The target is a phosphohistidine phosphatase from Cyclonatronum, a type of enzyme that removes phosphate from histidine. The site spans several of its helices, strands and loops, and mixes hydrophobic with charged side chains.

The target's sequence is: MKTLYLFRHCKSDWSADFQRDFDRPLNERGRGDAPMMCDILRSVLSPSETCIASSPSVRTRQTIEPLIQHWSEARRGAIDWNENLYESGRSAYMEVIKETPDTFDNLLIVGHNPSIQDTTEFLVSGHRLDELVHVATGTLLCLTMNLRSWKQAGADHAIIRWMLTPRIVKKVRQV

Our starting binder, a 79-residue minibinder, is: SEAFARFLEIMANAPPDLTPEDLSDDPETAEELRRAGFRPRYARALRYSEEELRSLFEMLQDALTPEGRERNRARARRR

Modelled complex:
Amino acid sequence: MKTLYLFRHCKSDWSADFQRDFDRPLNERGRGDAPMMCDILRSVLSPSETCIASSPSVRTRQTIEPLIQHWSEARRGAIDWNENLYESGRSAYMEVIKETPDTFDNLLIVGHNPSIQDTTEFLVSGHRLDELVHVATGTLLCLTMNLRSWKQAGADHAIIRWMLTPRIVKKVRQV
Amino acid sequence: SEAFARFLEIMANAPPDLTPEDLSDDPETAEELRRAGFRPRYARALRYSEEELRSLFEMLQDALTPEGRERNRARARRR
């Protein structure tokens, strides 16, 4: 079984002083949400069995930093900072999924909408459906695929095991 | 338990507890969604059974402690 985690960057700051969209950072809410969501990831990921790919933008880097901040240079260097996850849509996400080495049972992709939502819809149903839930900023999705190889990933191969937003996680942690 | 009952209440309201700002981090786009009468939608794949909700609650509770995090990883390895 293959497990895919899709993580949309946390809320960003449109009022910050940035020159390019690529450089737009997290806002105060996003900086608070990122550690909380990364705690969930730390709880479910086995580092030796997990491949990580991320858009290299400032907001995606800041979103994942709480997970990786204490990792060795070697572990951080294994992260695939993939520019195609920034602007190339679902096809780039599917390429990363299908090219993931089969020695990894888990894949984490950190990226952007609409591509994360489009990729989820494709893997779950093979169609774009208005009836899928919206993927808010900071959302962490866990998908499972009963496949021998990542290269077999395609339409209607995945089940959403859970979808967690920062709002849900905040509420649950208060109980 | 009381904590699980509260968790069930939280999950019964997700994801309709979304705002335009939860969907877009662009203020202009969020305001356009609000003006258009933004309505969140559900995916059928997110209909959790009671067993799935108990499993998710256990995972989230176990994420809060070092011992619980090891239990979570152990469960993941058995698959």
């Amino acid at each position: 079984m293959k497990t895919l985690y899709l993580f949309r960057h946390c809320k960003s700051d449109w009022s910050a002083d940035f020159q390019r969209d690529f450089d737009r950072p997290l806002n105060e809410r996003g900086r608070g949400d990122a550690p909380m969501m990364c705690d969930i990831l730390r709880s479910v990921l086995s580092p030796s069995e997990t491949c990580i790919a991320s858009s290299p933008s400032v907001r995606t880097r800041q979103t994942i930093e709480p997970l990786i901040q204490h990792w060795s240079e070697a572990r951080r260097g294994a992260i695939d900072w993939n520019e195609n996850l920034y602007e190339s849509g679902r096809s780039a996400y599917m390429e990363v999924i299908k090219e993931t080495p089969d020695t990894f049972d888990n894949l984490l992709i950190v990226g952007h909408n609409p591509s994360i939502q489009d990729t989820t819809e494709f893997l779950v149903s093979g169609h774009r459906l208005d009836e899928l839930v919206h993927v808010a900023t900071g959302t962490l999705l866990c998908l499972t695929m009963n496949l021998r190889s990542w290269k077999q990933a395609g339409a209607d191969h995945a089940i959403i095991r859970w979808m967690l937003t920062p709002r849900i996680v905040k509420k649950v942690r208060q109980v | 338990s009381e904590a699980f009952a509260r968790f069930l209440e939280i999950m019964a309201n997700a994801p309709p507890d979304l705002t335009p700002e939860d969907l877009s981090d662009d203020p202009e786009t969020a305001e356009e969604l609000r003006r258009a009468g933004f309505r969140p939608r559900y995916a059928r794949a997110l209909r959790y059974s009671e067993e799935e909700l108990r499993s998710l609650f256990e995972m989230l509770q176990d994420a809060l402690t070092p011992e619980g995090r090891e239990r979570n990883r152990a469960r993941a390895r058995r698959r």

Nothing here is measured in a laboratory: structures and outcomes alike are computed. Each variant is compared with the baseline, the best design up to that point.

Begin in the binder's third helix, where Leu60 rests against the target's Ile40, Leu164 and Val172. Does p.Leu60Trp leave predicted binding better or worse? Worse, so the baseline stands. The variant has no reliably placed complex, so we cannot read its contacts. Tryptophan is probably too bulky for the space leucine fills.

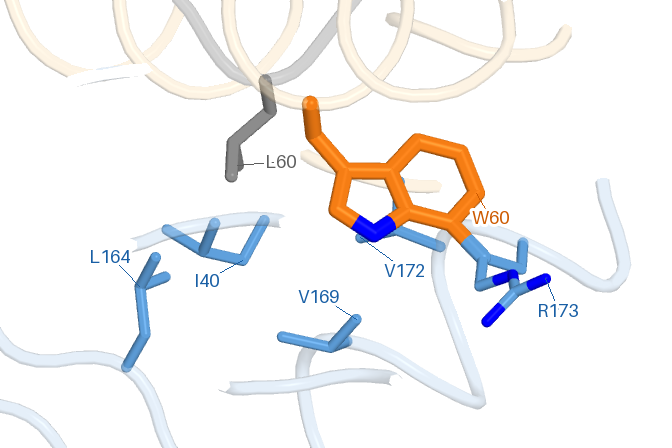
The site of p.Leu60Trp with target Ile40, Leu164 and Val172, showing the old side chain in gray, the new in orange and target residues in blue. Throughout, dashed lines are the polar contacts of just the one model drawn; the text counts only contacts that most of the models share.

Ser24, in a binder loop, only grazes the target's Arg8 and Lys11. Suppose I claim that p.Ser24Leu would impair predicted recognition. True? True, and we keep serine. Again the binder's placement becomes uncertain. Serine's faint contacts explain little, though a larger, greasy side chain may sit poorly beside these charged groups.

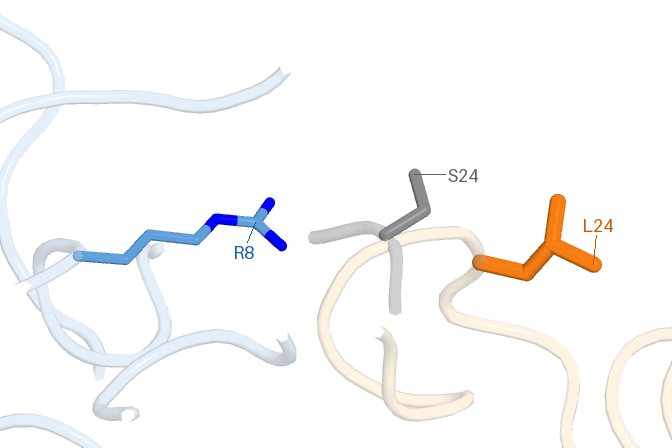
The p.Ser24Leu variant laid onto the earlier pose, near target Arg8.

In the binder's fourth helix, Asn72 hydrogen-bonds to target Ser43. If p.Asn72His were the only difference, would predicted binding remain the same? No, it would increase greatly, making this the baseline. Histidine keeps the bond and packs against target Arg42 and Ser43. The binder's Arg69 leaves Ser43, but its Asp62 bonds there, while its Ala63 and Leu64 reach target Ile40 and Val169, respectively. The polar ring plausibly offers more surface and helps the neighboring helix settle.

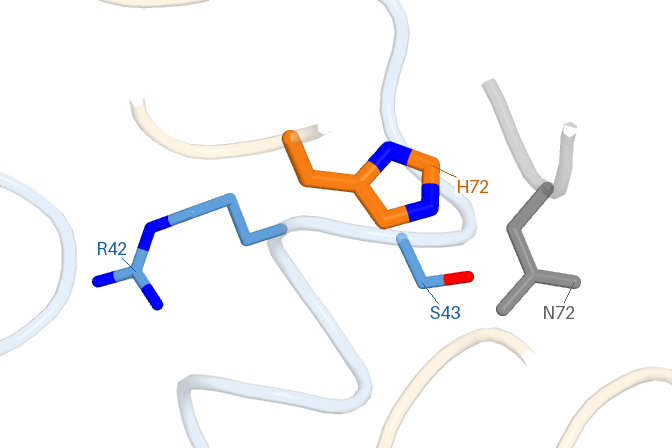
The site of p.Asn72His beside target Arg42 and Ser43, with the old binder laid onto the new pose.

The binder's Leu23 lies against target His134 and bonds through its backbone to Arg8, while the binder's Ala63 touches target Ile40. Do p.Leu23Thr and p.Ala63Lys together make predicted binding better or worse? Far worse, and neither is kept. Threonine retains the backbone bond but trades His134 for target Ala136, and lysine lies against target Ser43. The binder's Met59 also loses Ile40. Lysine may disturb that hydrophobic patch, but we cannot divide the blame.

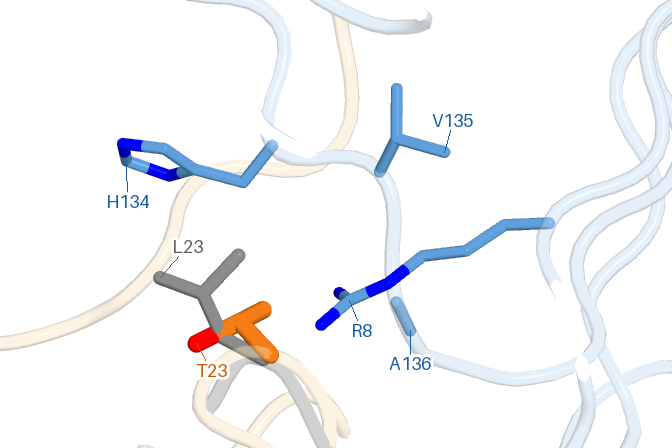
The p.Leu23Thr half of the pair, with target Arg8, His134 and Ala136.

Asp62, in the binder's third helix, hydrogen-bonds to target Ser43. Is it true that p.Asp62Ser would impair predicted recognition? Not true; it stays about steady, and the baseline is unchanged. The new serine has no lasting contact, and binder His72 also loses its bond to Ser43, while binder Arg73 gains a salt bridge to target Asp39. Those hydrogen bonds seem dispensable, or at least replaceable.

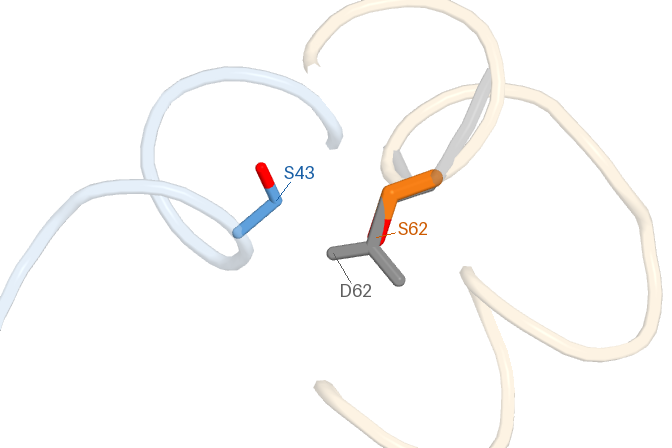
The site of p.Asp62Ser beside target Ser43.

Return to the binder's Leu23, with its contacts to target Arg8 and His134. With p.Leu23Phe alone, would predicted binding remain the same? Yes, roughly, so leucine stays. Phenylalanine preserves the backbone bond and packs against target Gln117 in place of His134. The position appears to have some room, perhaps because a backbone bond does not require one particular side chain.

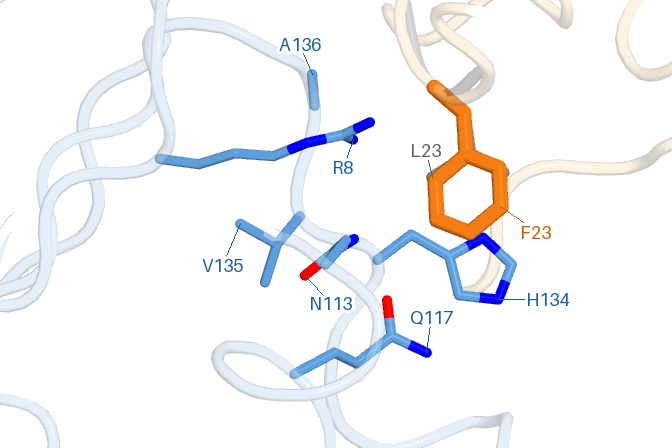
The site of p.Leu23Phe among target Arg8, Gln117 and His134.

Leu64, in the binder's third helix, touches target Val169 and Arg173. Tell me, is binding expected to be better or worse with p.Leu64Thr? Worse, and we set it aside. Threonine holds Arg173 but loses Val169, and binder His72 slips off target Arg42. A shorter, more polar side chain probably cannot cover the hydrophobic valine.

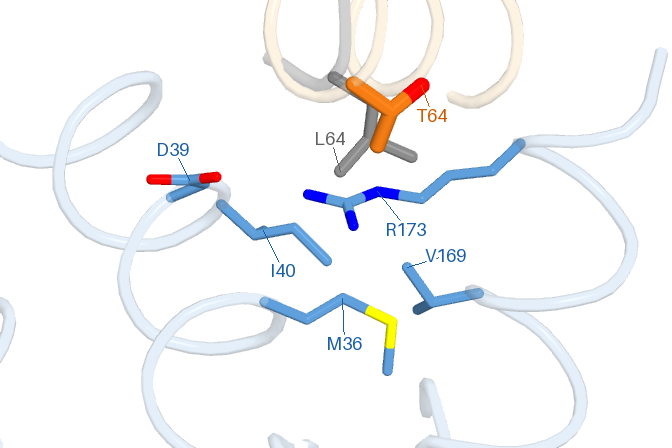
The site of p.Leu64Thr with target Ile40, Val169 and Arg173.

The binder's loop residue Asp25 forms salt bridges with target Lys11 and Arg24, hydrogen-bonds to Ser12 and Trp14, and touches Thr137. Someone says p.Asp25Leu would impair predicted recognition. True? True, so aspartate remains. Leucine makes no lasting contact, and the binder's Asp17 and Asp22 lose their respective salt bridges to target Lys171 and Arg29. The carboxylate likely anchors the surrounding loop against this positively charged region.

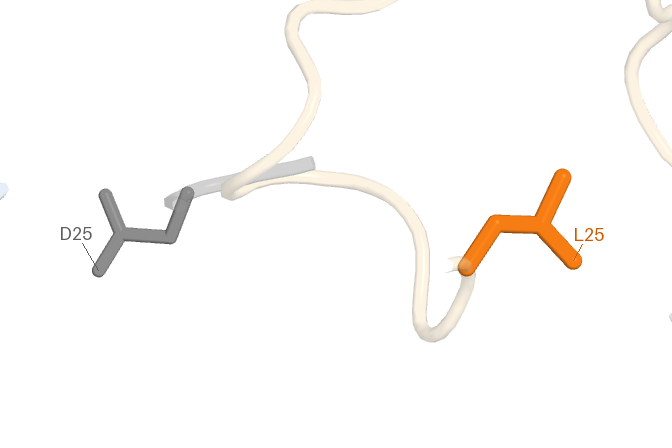
The site of p.Asp25Leu, with the old binder laid onto the new pose and no target residue close enough to draw.

The binder's Glu21 bonds through its backbone to target Lys11, and its Ala63 still touches target Ile40. If p.Glu21Met and p.Ala63Ile were the only differences, would predicted binding remain the same? No, it would fall sharply, and both are discarded. No dependable arrangement of the complex emerges. Removing an acid near lysine could hurt, as could crowding Ile40 with a branched side chain, but the pair cannot tell us which.

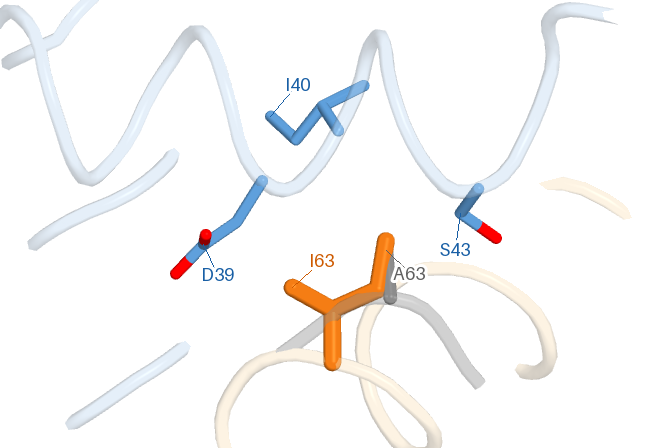
The p.Ala63Ile half of the pair, with target Asp39, Ile40 and Ser43.

Now take two binder loop residues: Leu18 brushes target His134 and Ala136, and Thr65 has no persistent contact. Do p.Leu18Ile and p.Thr65Ser leave predicted binding better or worse? Better, and both enter the baseline. Isoleucine brushes the same residues, and serine stays clear of the target. The contacts do not explain the gain, and neither substitution can claim it alone.

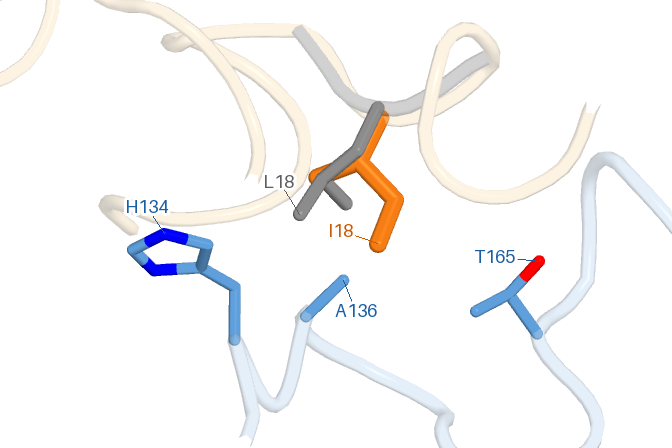
The p.Leu18Ile half of the pair, near target His134 and Ala136.

Back to the binder's Leu60, against target Ile40, Leu164 and Val172. Would you agree that p.Leu60Asp impairs predicted recognition? It does, severely, and the baseline holds. The binder has no trustworthy placement. Aspartate would bury a charge among hydrocarbon side chains, so this spot appears to select for chemistry as well as size.

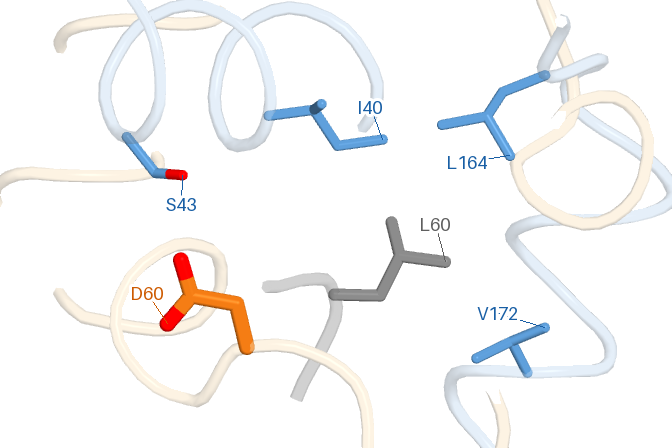
The p.Leu60Asp variant laid onto the earlier pose, with target Ile40, Leu164 and Val172.

Pro16, in the binder's first helix, makes no lasting contact with the target. If p.Pro16Lys were the only difference, would predicted binding remain the same? No, it would increase, and we carry lysine forward. It makes no lasting contact either, although binder Phe57 gains target Val175 and binder Asp17 loses a backbone bond to target Arg167. Any benefit is presumably indirect, perhaps because lysine gives the local backbone more freedom than proline.

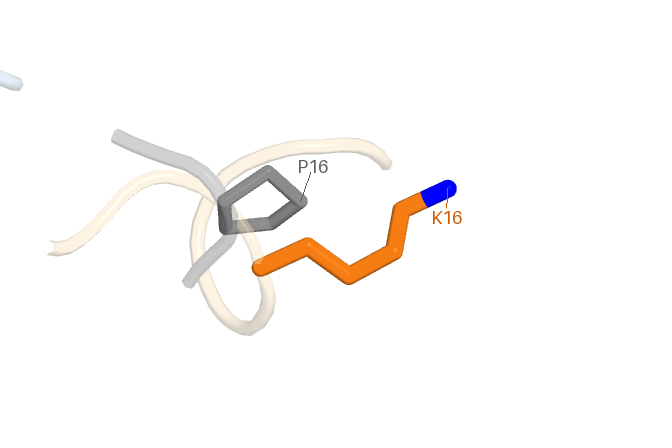
The site of p.Pro16Lys, with no target residue close enough to draw.

The binder's Leu60 still sits on target Ile40, Leu164 and Val172. Is predicted binding better or worse with p.Leu60Phe? Worse, so leucine is retained. Phenylalanine keeps those partners and adds target Val169, but binder Leu56 loses Leu164 and binder Phe57 loses target Val175. The ring may fit at its neighbors' expense. Together with tryptophan and aspartate, this suggests a need for a hydrophobic side chain of about leucine's size.

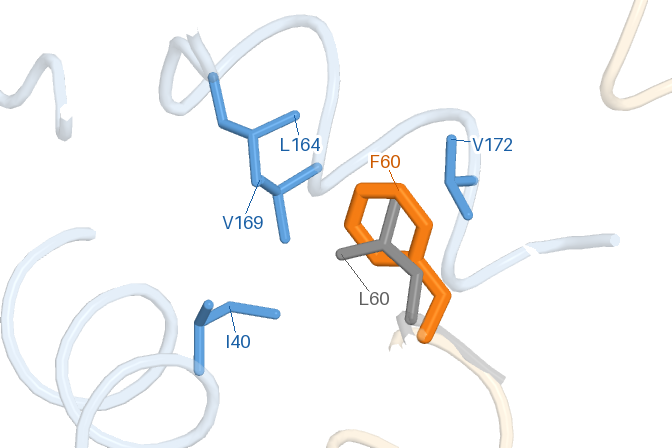
The site of p.Leu60Phe among target Ile40, Leu164, Val169 and Val172.

The binder's loop residue Asp26 lies against target Trp14. I propose that p.Asp26Glu would impair predicted recognition. True? Not true; it holds about level, and we stay with the baseline. Glutamate lies against the same ring, and the binder's Ile10 and Asp17 pick up target Ile168 without evident benefit. There seems to be room for either acid.

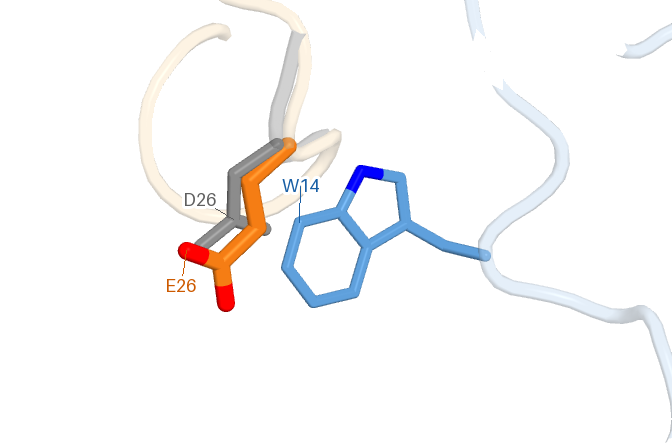
The site of p.Asp26Glu beside target Trp14.

Recall that the binder's Glu21 bonds through its backbone to target Lys11. With only p.Glu21Asp, would predicted binding remain the same? Yes, more or less, so glutamate stays. Aspartate keeps the bond and the charge. Salt bridges appear from binder Asp17 to target Arg167 and from binder Arg44 to target Glu131, while binder Phe57 leaves target Val175. Side-chain length probably matters little when the backbone makes the contact.

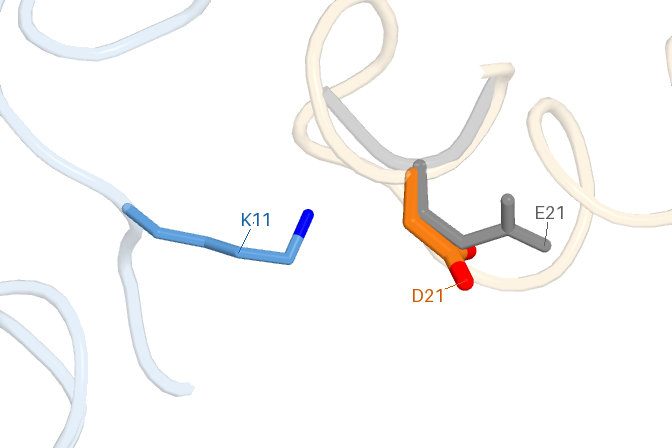
The site of p.Glu21Asp beside target Lys11.

In the present baseline, the binder's Ile18 rests against target His134. Does p.Ile18Thr leave predicted binding better or worse? Neither; it looks about equal, and isoleucine remains. Threonine has no lasting contact, while binder Leu23 gains target Ala136 and binder Phe57 loses target Val175. The touch between position 18 and His134 apparently contributes little.

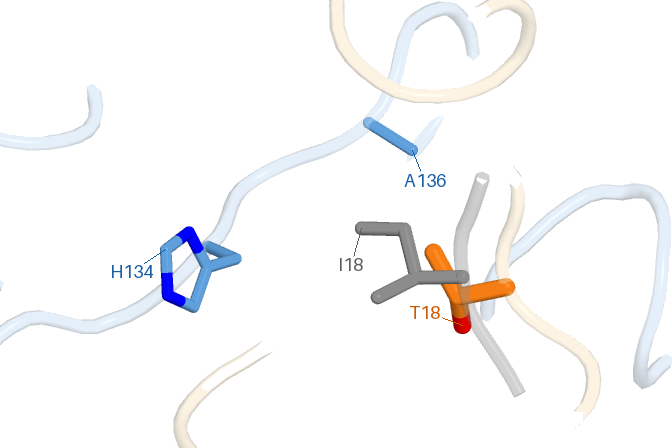
The site of p.Ile18Thr near target His134 and Ala136.

The best design overall therefore carries p.Pro16Lys, p.Leu18Ile, p.Thr65Ser and p.Asn72His. It is predicted to bind far better than the starting binder, with a confidently modelled interface.

Its sequence is: SEAFARFLEIMANAPKDITPEDLSDDPETAEELRRAGFRPRYARALRYSEEELRSLFEMLQDALSPEGRERHRARARRR

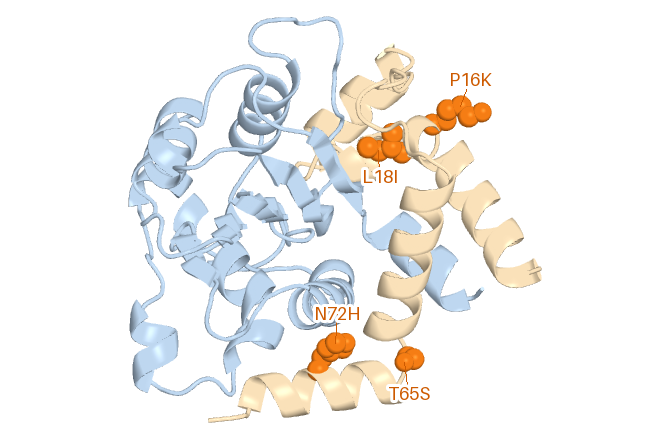
The final complex, with the target in pale blue, the binder in pale orange and the side chains that differ from the start as orange spheres.

So what does this target want from a binder? The predictions favor a closely fitted hydrophobic face on the third helix, with Leu60 against target Ile40, Leu164 and Val172, and Leu64 reaching target Val169. The binder's Tyr48, Leu56 and Met59 extend that face over target Trp162, and its first helix covers target Ile168, Val172 and Val175, though those binder residues are untested. Histidine at binder position 72, beside target Arg42 and Ser43, gives the largest predicted gain.

The predictions also favor an acidic loop, with binder Asp25 engaging target Ser12, Trp14 and Arg24, and the untested binder Asp22 pairing with target Arg29 and Arg167. Either acid serves at binder positions 21 and 26, and positions 18, 23 and 62 tolerate some change. Away from direct contact, lysine is preferred to proline at 16.

On this computed evidence, avoid aromatic bulk or an acid at binder position 60, a short polar residue at 64, and leucine at 24 or 25. Be wary of enlarging the binder's Ala63, too: both variants that do so are predicted to bind far worse, though each carries a second substitution.